# Mutations at a nanobody interface with an integron gene cassette protein

A helical phenylalanine marked the site on the target, a bacterial integron gene cassette protein, where side chains from both CDR1 and CDR3 of the starting nanobody converged. Around it lay largely hydrophobic strands and several acidic residues.

Target sequence: MTLQQRDGYSYGTTRDDLRWVISDFAEDNGYAADQCASSTCACGQQVFLLETNEAEGVAQRTCCACGAIHLMGDSAEYAGDHVPLDSHVCICEQGRFEIESAVALYSESNDVRWLYIGCRCSDCSLVGVFASWKCEGGDADAFLANV

Starting nanobody: QVQLQESGGGLVQAGGSLTLSCAVSGLKRPITLMGWFRQAPGKEREFVAAIIWPGDLTYYTDSVKGRFTISRDNAKNTVFLQMNSLKPEDTAVYYCAANRHYGWSSYDAERNYNYWGQGTQVTVSS

The predicted pose of the binder on its target:
Amino acid sequence: MTLQQRDGYSYGTTRDDLRWVISDFAEDNGYAADQCASSTCACGQQVFLLETNEAEGVAQRTCCACGAIHLMGDSAEYAGDHVPLDSHVCICEQGRFEIESAVALYSESNDVRWLYIGCRCSDCSLVGVFASWKCEGGDADAFLANV
Amino acid sequence: QVQLQESGGGLVQAGGSLTLSCAVSGLKRPITLMGWFRQAPGKEREFVAAIIWPGDLTYYTDSVKGRFTISRDNAKNTVFLQMNSLKPEDTAVYYCAANRHYGWSSYDAERNYNYWGQGTQVTVSS
């Protein structure tokens, strides 16, 4: 654990640091994170641009190395030409992130109740939840395999 | 959890000034983006002003530039909207809003704001 606090913000260098911050956010949200998974591009890169529409439940990553565009989780079910996406920017004004997604499940179920998208800024090491929203189910294993 | 409460609204003559305040409580994490929106009778809610920190970057809709100033006081967890040279067209319910996530995206889109106050009425008479 290498988490540091500066001006109330958290900074970290490890996956465990980011996962801790996601878990802390999820507890505060009232829906504890049950499972998580890291994003890795087919080309092997782990740094992405992130775009979301929280209201429509769409998240899309773009690989910073090869430019591959990927709809995360169940986003393909909700995406479309009429769903605008908003690019995420870190407080350091850069937008390149390592991404860790976590889900909360419905009680005694493998169905997704909440999605948390956690990011570590590759430029300044800020760690935090950059987007989250309520989900209406879907198998958690399939969801996380596609983040 | 995080709660936002507006104050400072009221009735004012055209050309007058008001200061709106937004008290933020329940903070566990810093909020990187706060804004003010307003809704006039019969109209959709519209963006007024936003502040992003830690750099205190500020943004305004064109109709209020030069008249309104958004600011904050970290010591009191309070955000302000100073409204000068008020016009009858500024009559609206004013809402304070914040995102709950780190970073920001479009600061002028209400879909990017997760916490909202109840609103405070501002009425500017001729």

All structures were predicted, and every outcome was computed from the modelled interface rather than measured. Residues are numbered sequentially along each chain, not by an antibody scheme. Each mutation was made in, and compared with, the best design so far, called the reference.

## Trial 1: H101K

H101K, in CDR3, came out far behind the starting design in the prediction. The histidine had nestled against target F25, V129, F130 and A131 and hydrogen-bonded to S132, including its backbone. With lysine, the nanobody could not be placed reliably. A flexible, charged chain probably suited this mostly nonpolar niche poorly.

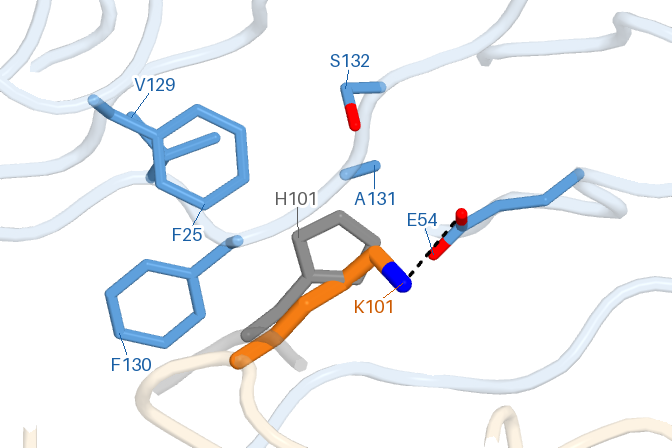
H101K near target F25, V129, F130 and S132, with the old side chain gray, the new one orange and target residues blue. In every panel, a dashed line is a polar contact in that particular model; only those that persist from model to model count as bonds in the text.

## Trial 2: R29K

The prediction put R29K, in CDR1, behind the reference. Arginine had rested on target F25 and formed a salt bridge with D28, whereas the variant's position was uncertain. Lysine kept the charge, suggesting that the reach or flat guanidinium group of arginine also mattered.

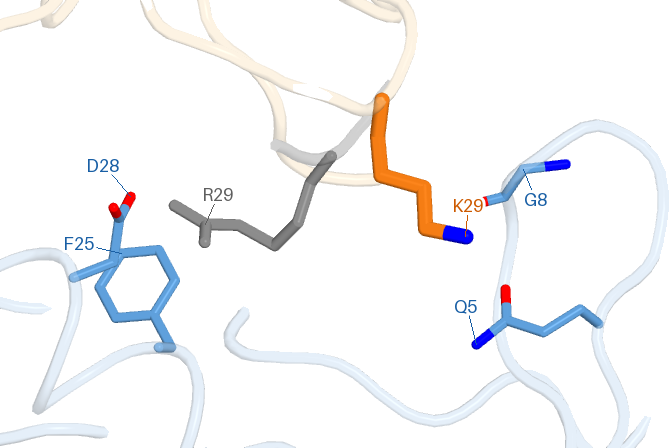
R29K, laid onto the earlier design's pose, near target F25 and D28.

## Trial 3: H101V

H101V came out behind in the prediction, with no dependable binding arrangement. Valine was compatible in polarity with target F25, V129 and F130, but its short, branched side chain could not hydrogen-bond to S132. Hydrophobicity alone appeared insufficient.

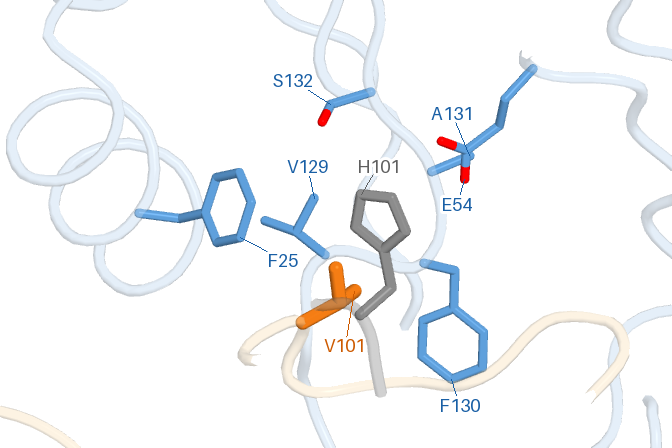
H101V beside target F25, V129, F130 and S132.

## Trial 4: R100G

With R100G in CDR3, the design fell behind in the prediction. Arginine had lain against target F25 and hydrogen-bonded to N29 and S132. Glycine removed that side chain and may also have loosened the loop, although the model was too uncertain to show new contacts.

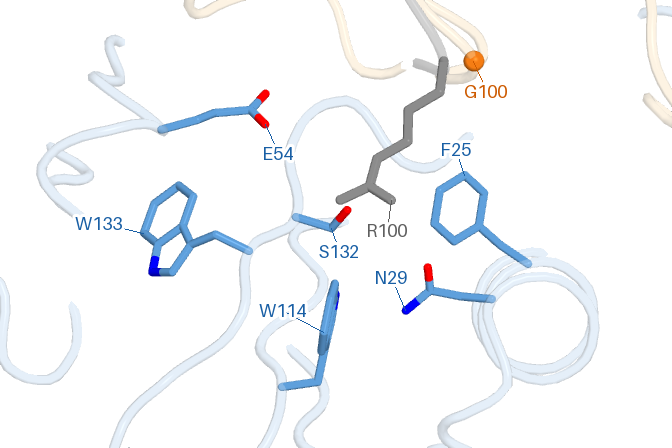
R100G with target F25, N29 and S132.

## Trial 5: R100F

R100F also came out behind the reference in the prediction, and no trustworthy complex emerged. An aromatic ring could in principle have met target F25, but could not replace the hydrogen bonds to N29 and S132. Together with the glycine result, this suggested a need for both length and a polar tip.

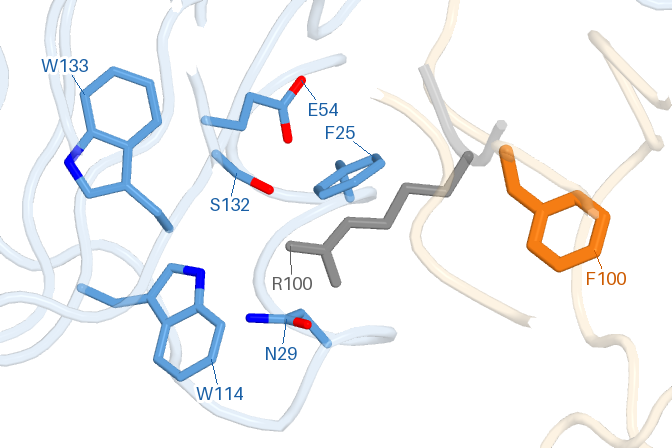
R100F near target F25, N29, W114 and S132.

## Trial 6: N114T

The CDR3 mutation N114T finished about level in the prediction and was not kept. Asparagine had only grazed target E54, and threonine made no consistent contact, so there was apparently little to lose here in this reference.

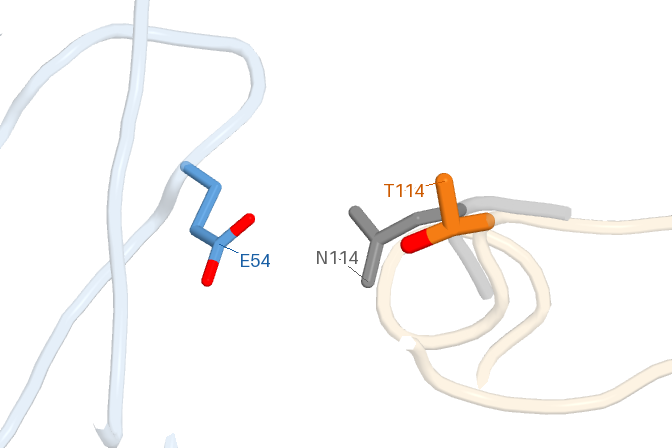
N114T and target E54.

## Trial 7: H101S

H101S left the design behind the reference in the prediction, without a well-defined placement. Serine offered a hydroxyl but was probably too small to fill the space by target F25 and F130 while reaching S132. Like lysine and valine, it lacked histidine's combination of a flat ring and hydrogen-bonding atoms.

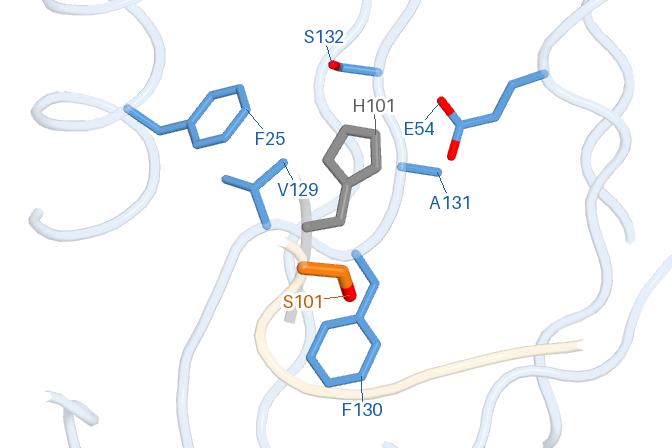
H101S among target F25, F130, A131 and S132.

## Trial 8: S106Y

In the prediction, the CDR3 mutation S106Y came out behind. Serine had sat against target D86 and hydrogen-bonded to it, while the variant could not be positioned with confidence. Tyrosine carries its hydroxyl on a bulky ring, which probably did not fit this close approach.

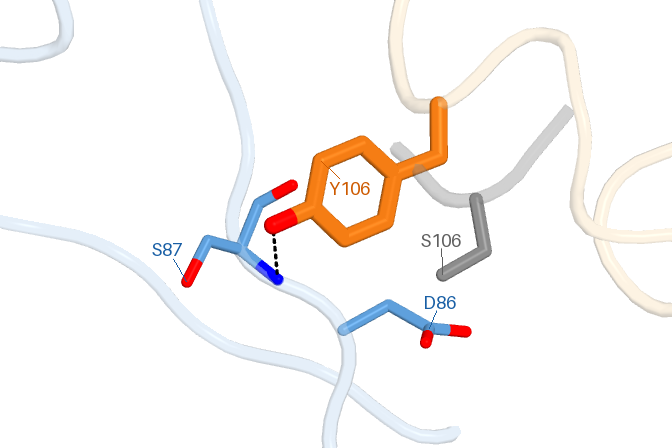
S106Y next to target D86 and S87.

## Trial 9: L57R

L57R, in CDR2, came out ahead in the prediction and became the reference. Leucine had merely brushed target E93. Arginine lay along that glutamate, formed a salt bridge with it and hydrogen-bonded to the backbone of target I91. A long, positive side chain seemingly made use of an acidic loop that leucine could not complement.

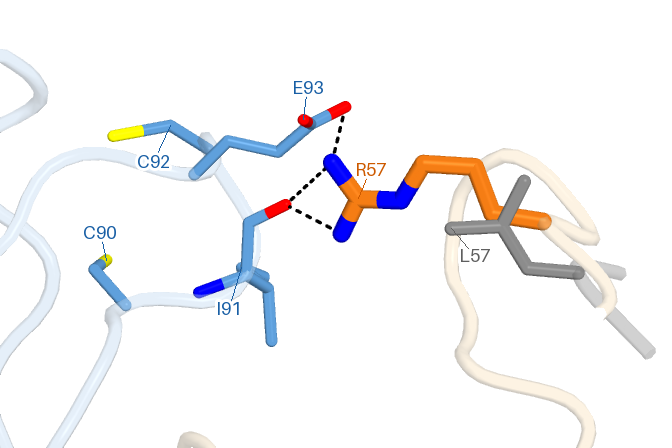
L57R alongside target C90, I91, C92 and E93.

## Trial 10: W53N

Added to L57R, the CDR2 mutation W53N moved ahead in the prediction and was carried forward. The tryptophan's backbone had hydrogen-bonded to target Y9, whereas asparagine made only glancing contact with Y9 and I91. Elsewhere, binder H101 gained packing against target S132. Removing bulk may have eased the fit, but the contacts did not clearly explain the gain.

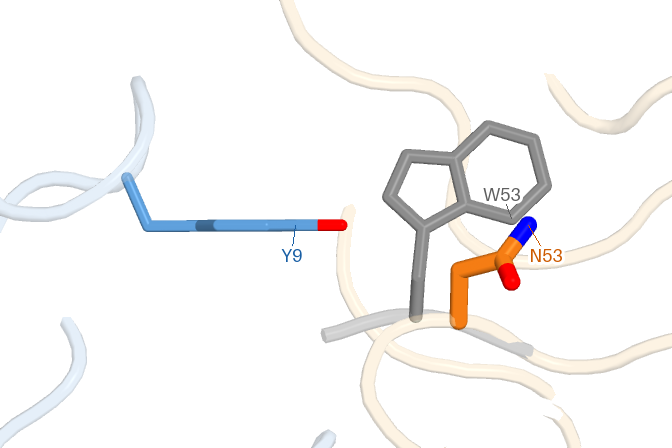
W53N beside target Y9.

## Trial 11: P54L

P54L, in CDR2, came out far behind the W53N/L57R reference in the prediction. Leucine retained proline's contact with target I91 and also reached D7, while binder W104 and S105 gained packing against target C90 and S87, respectively. However, hydrogen bonds from binder N112 to target D86 and from binder N114 to target E54 disappeared. Proline's rigidity may have supported an orientation that mattered more than the added packing.

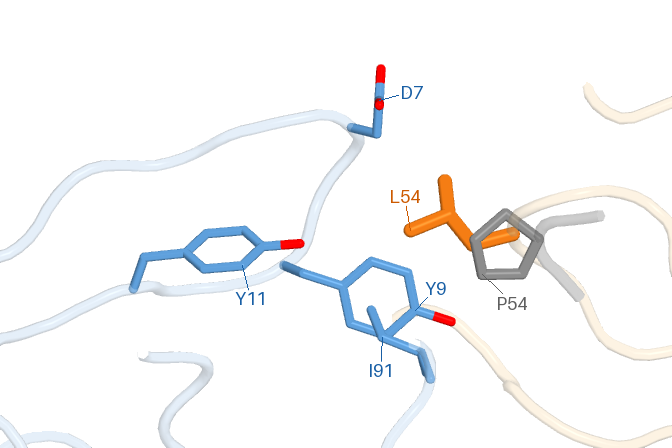
P54L with target D7, Y9, Y11 and I91.

## Trial 12: R111Y

The prediction placed R111Y, in CDR3, far behind. Arginine had contacted target P84 and formed a salt bridge with D86. Tyrosine instead touched target N53 and D86, hydrogen-bonding to the latter. Binder S105 gained contact with target H88, but binder T32, H101 and Y102 lost packing against target I91, S132 and Y9, respectively. A neutral hydrogen bond was apparently a poor substitute for the charge pair, and the ring may have shifted the wider interface.

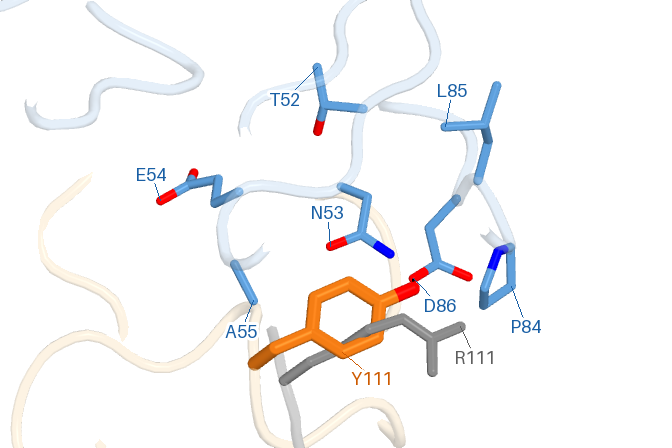
R111Y near target N53, P84 and D86.

## Trial 13: P30K

P30K, in CDR1, dropped far behind in the prediction. Proline had fitted against target G8 and Y9, of which lysine retained only Y9. Packing was also lost between binder H101 and target S132, and between binder Y102 and target Y9 and F130. The compact proline ring plausibly held CDR1 in a shape that also let CDR3 seat well.

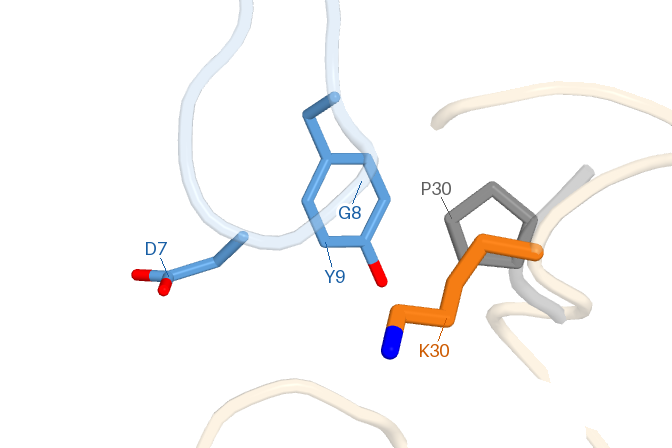
P30K beside target D7, G8 and Y9.

## Trial 14: Y102A

Y102A, in CDR3, came out ahead in the prediction and joined W53N/L57R in the reference. Alanine gave up tyrosine's contacts with target Y9, L126 and V127, but stayed against G128 and F130 and kept the backbone-to-backbone hydrogen bond with V129. Binder H101 lost its packing against target S132, so that contact did not consistently track the outcome. The main chain seemed to matter most at this position. The ring may have crowded the strand, although the contacts alone did not account for the improvement.

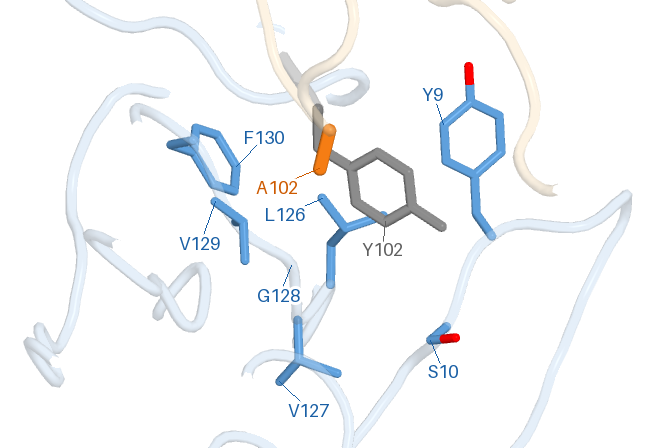
Y102A with target Y9, L126, V127, G128, V129 and F130.

## Trial 15: W104R

With W104R in CDR3, the design came out far behind the new reference in the prediction. Tryptophan had leaned on target V89 and paired with it through a backbone hydrogen bond. The variant found no reliable orientation. Arginine has the same backbone groups, so the likelier cause was the exchange of a broad hydrophobic ring for a charge beside valine.

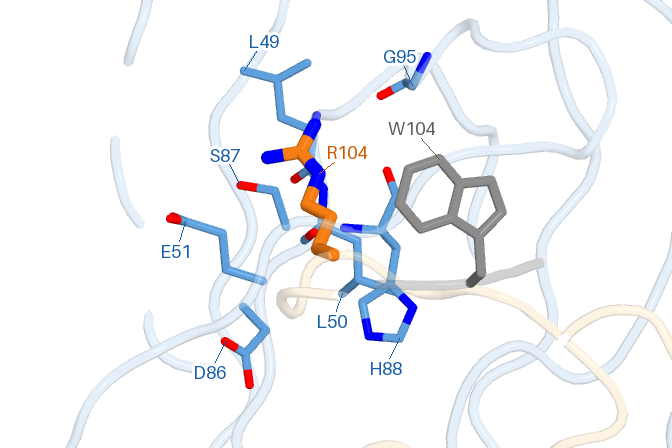
W104R, laid onto the earlier design's pose, near target L49, E51, S87 and H88.

## Trial 16: S105N

S105N, in CDR3, was roughly even with the reference in the prediction, and serine was retained. Both side chains lay against target D86 and H88, suggesting room for either small polar residue.

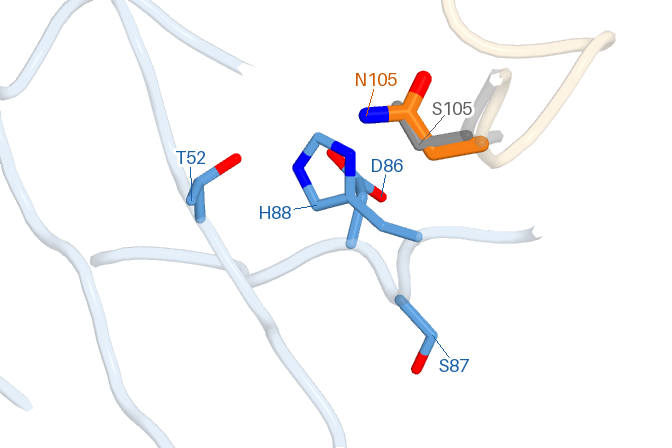
S105N next to target D86, S87 and H88.

## The final design

The best design was W53N/L57R/Y102A, which came out far ahead of the starting nanobody in the prediction and had a confidently modelled interface.

Final sequence: QVQLQESGGGLVQAGGSLTLSCAVSGLKRPITLMGWFRQAPGKEREFVAAIINPGDRTYYTDSVKGRFTISRDNAKNTVFLQMNSLKPEDTAVYYCAANRHAGWSSYDAERNYNYWGQGTQVTVSS

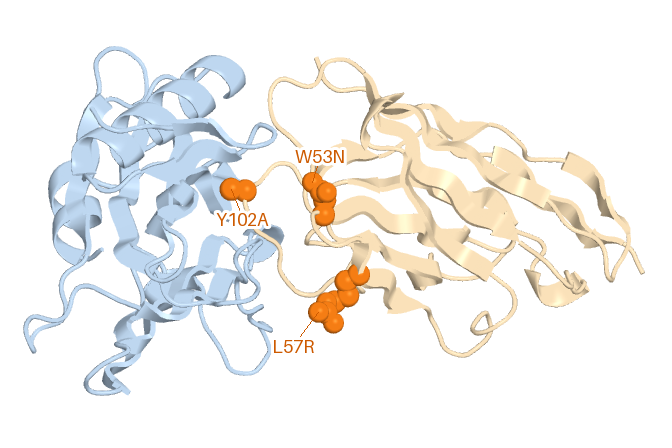
The final complex, with the target pale blue, the binder pale orange and the side chains changed by W53N/L57R/Y102A as orange spheres.

## What this target wants from a binder

At the centre of the site, the predictions favored ring-bearing CDR3 side chains: H101 to combine packing around target F25 and F130 with hydrogen bonding to S132, and W104 to cover target V89. Binder positions 102 and 104 paired with the target backbone, and at 102 small alanine was preferred to tyrosine.

Around this centre, they favored arginines, with binder R29 facing target D24 and D28, R57 facing E93, R111 facing D86, and R100 bridging F25 and N29. Small polar residues suited binder positions 105 and 106 beside target D86. Asparagine suited binder position 53, where it hydrogen-bonded to target Y9 in the final model.

The predictions disfavored the tested replacements of binder prolines 30 and 54, bulk at 106, loss of the rings at 101 and 104, and the exchange of interface arginines, even for lysine at 29. Matching each side chain's shape and charge to its target partner appeared to be a better guide than adding contacts.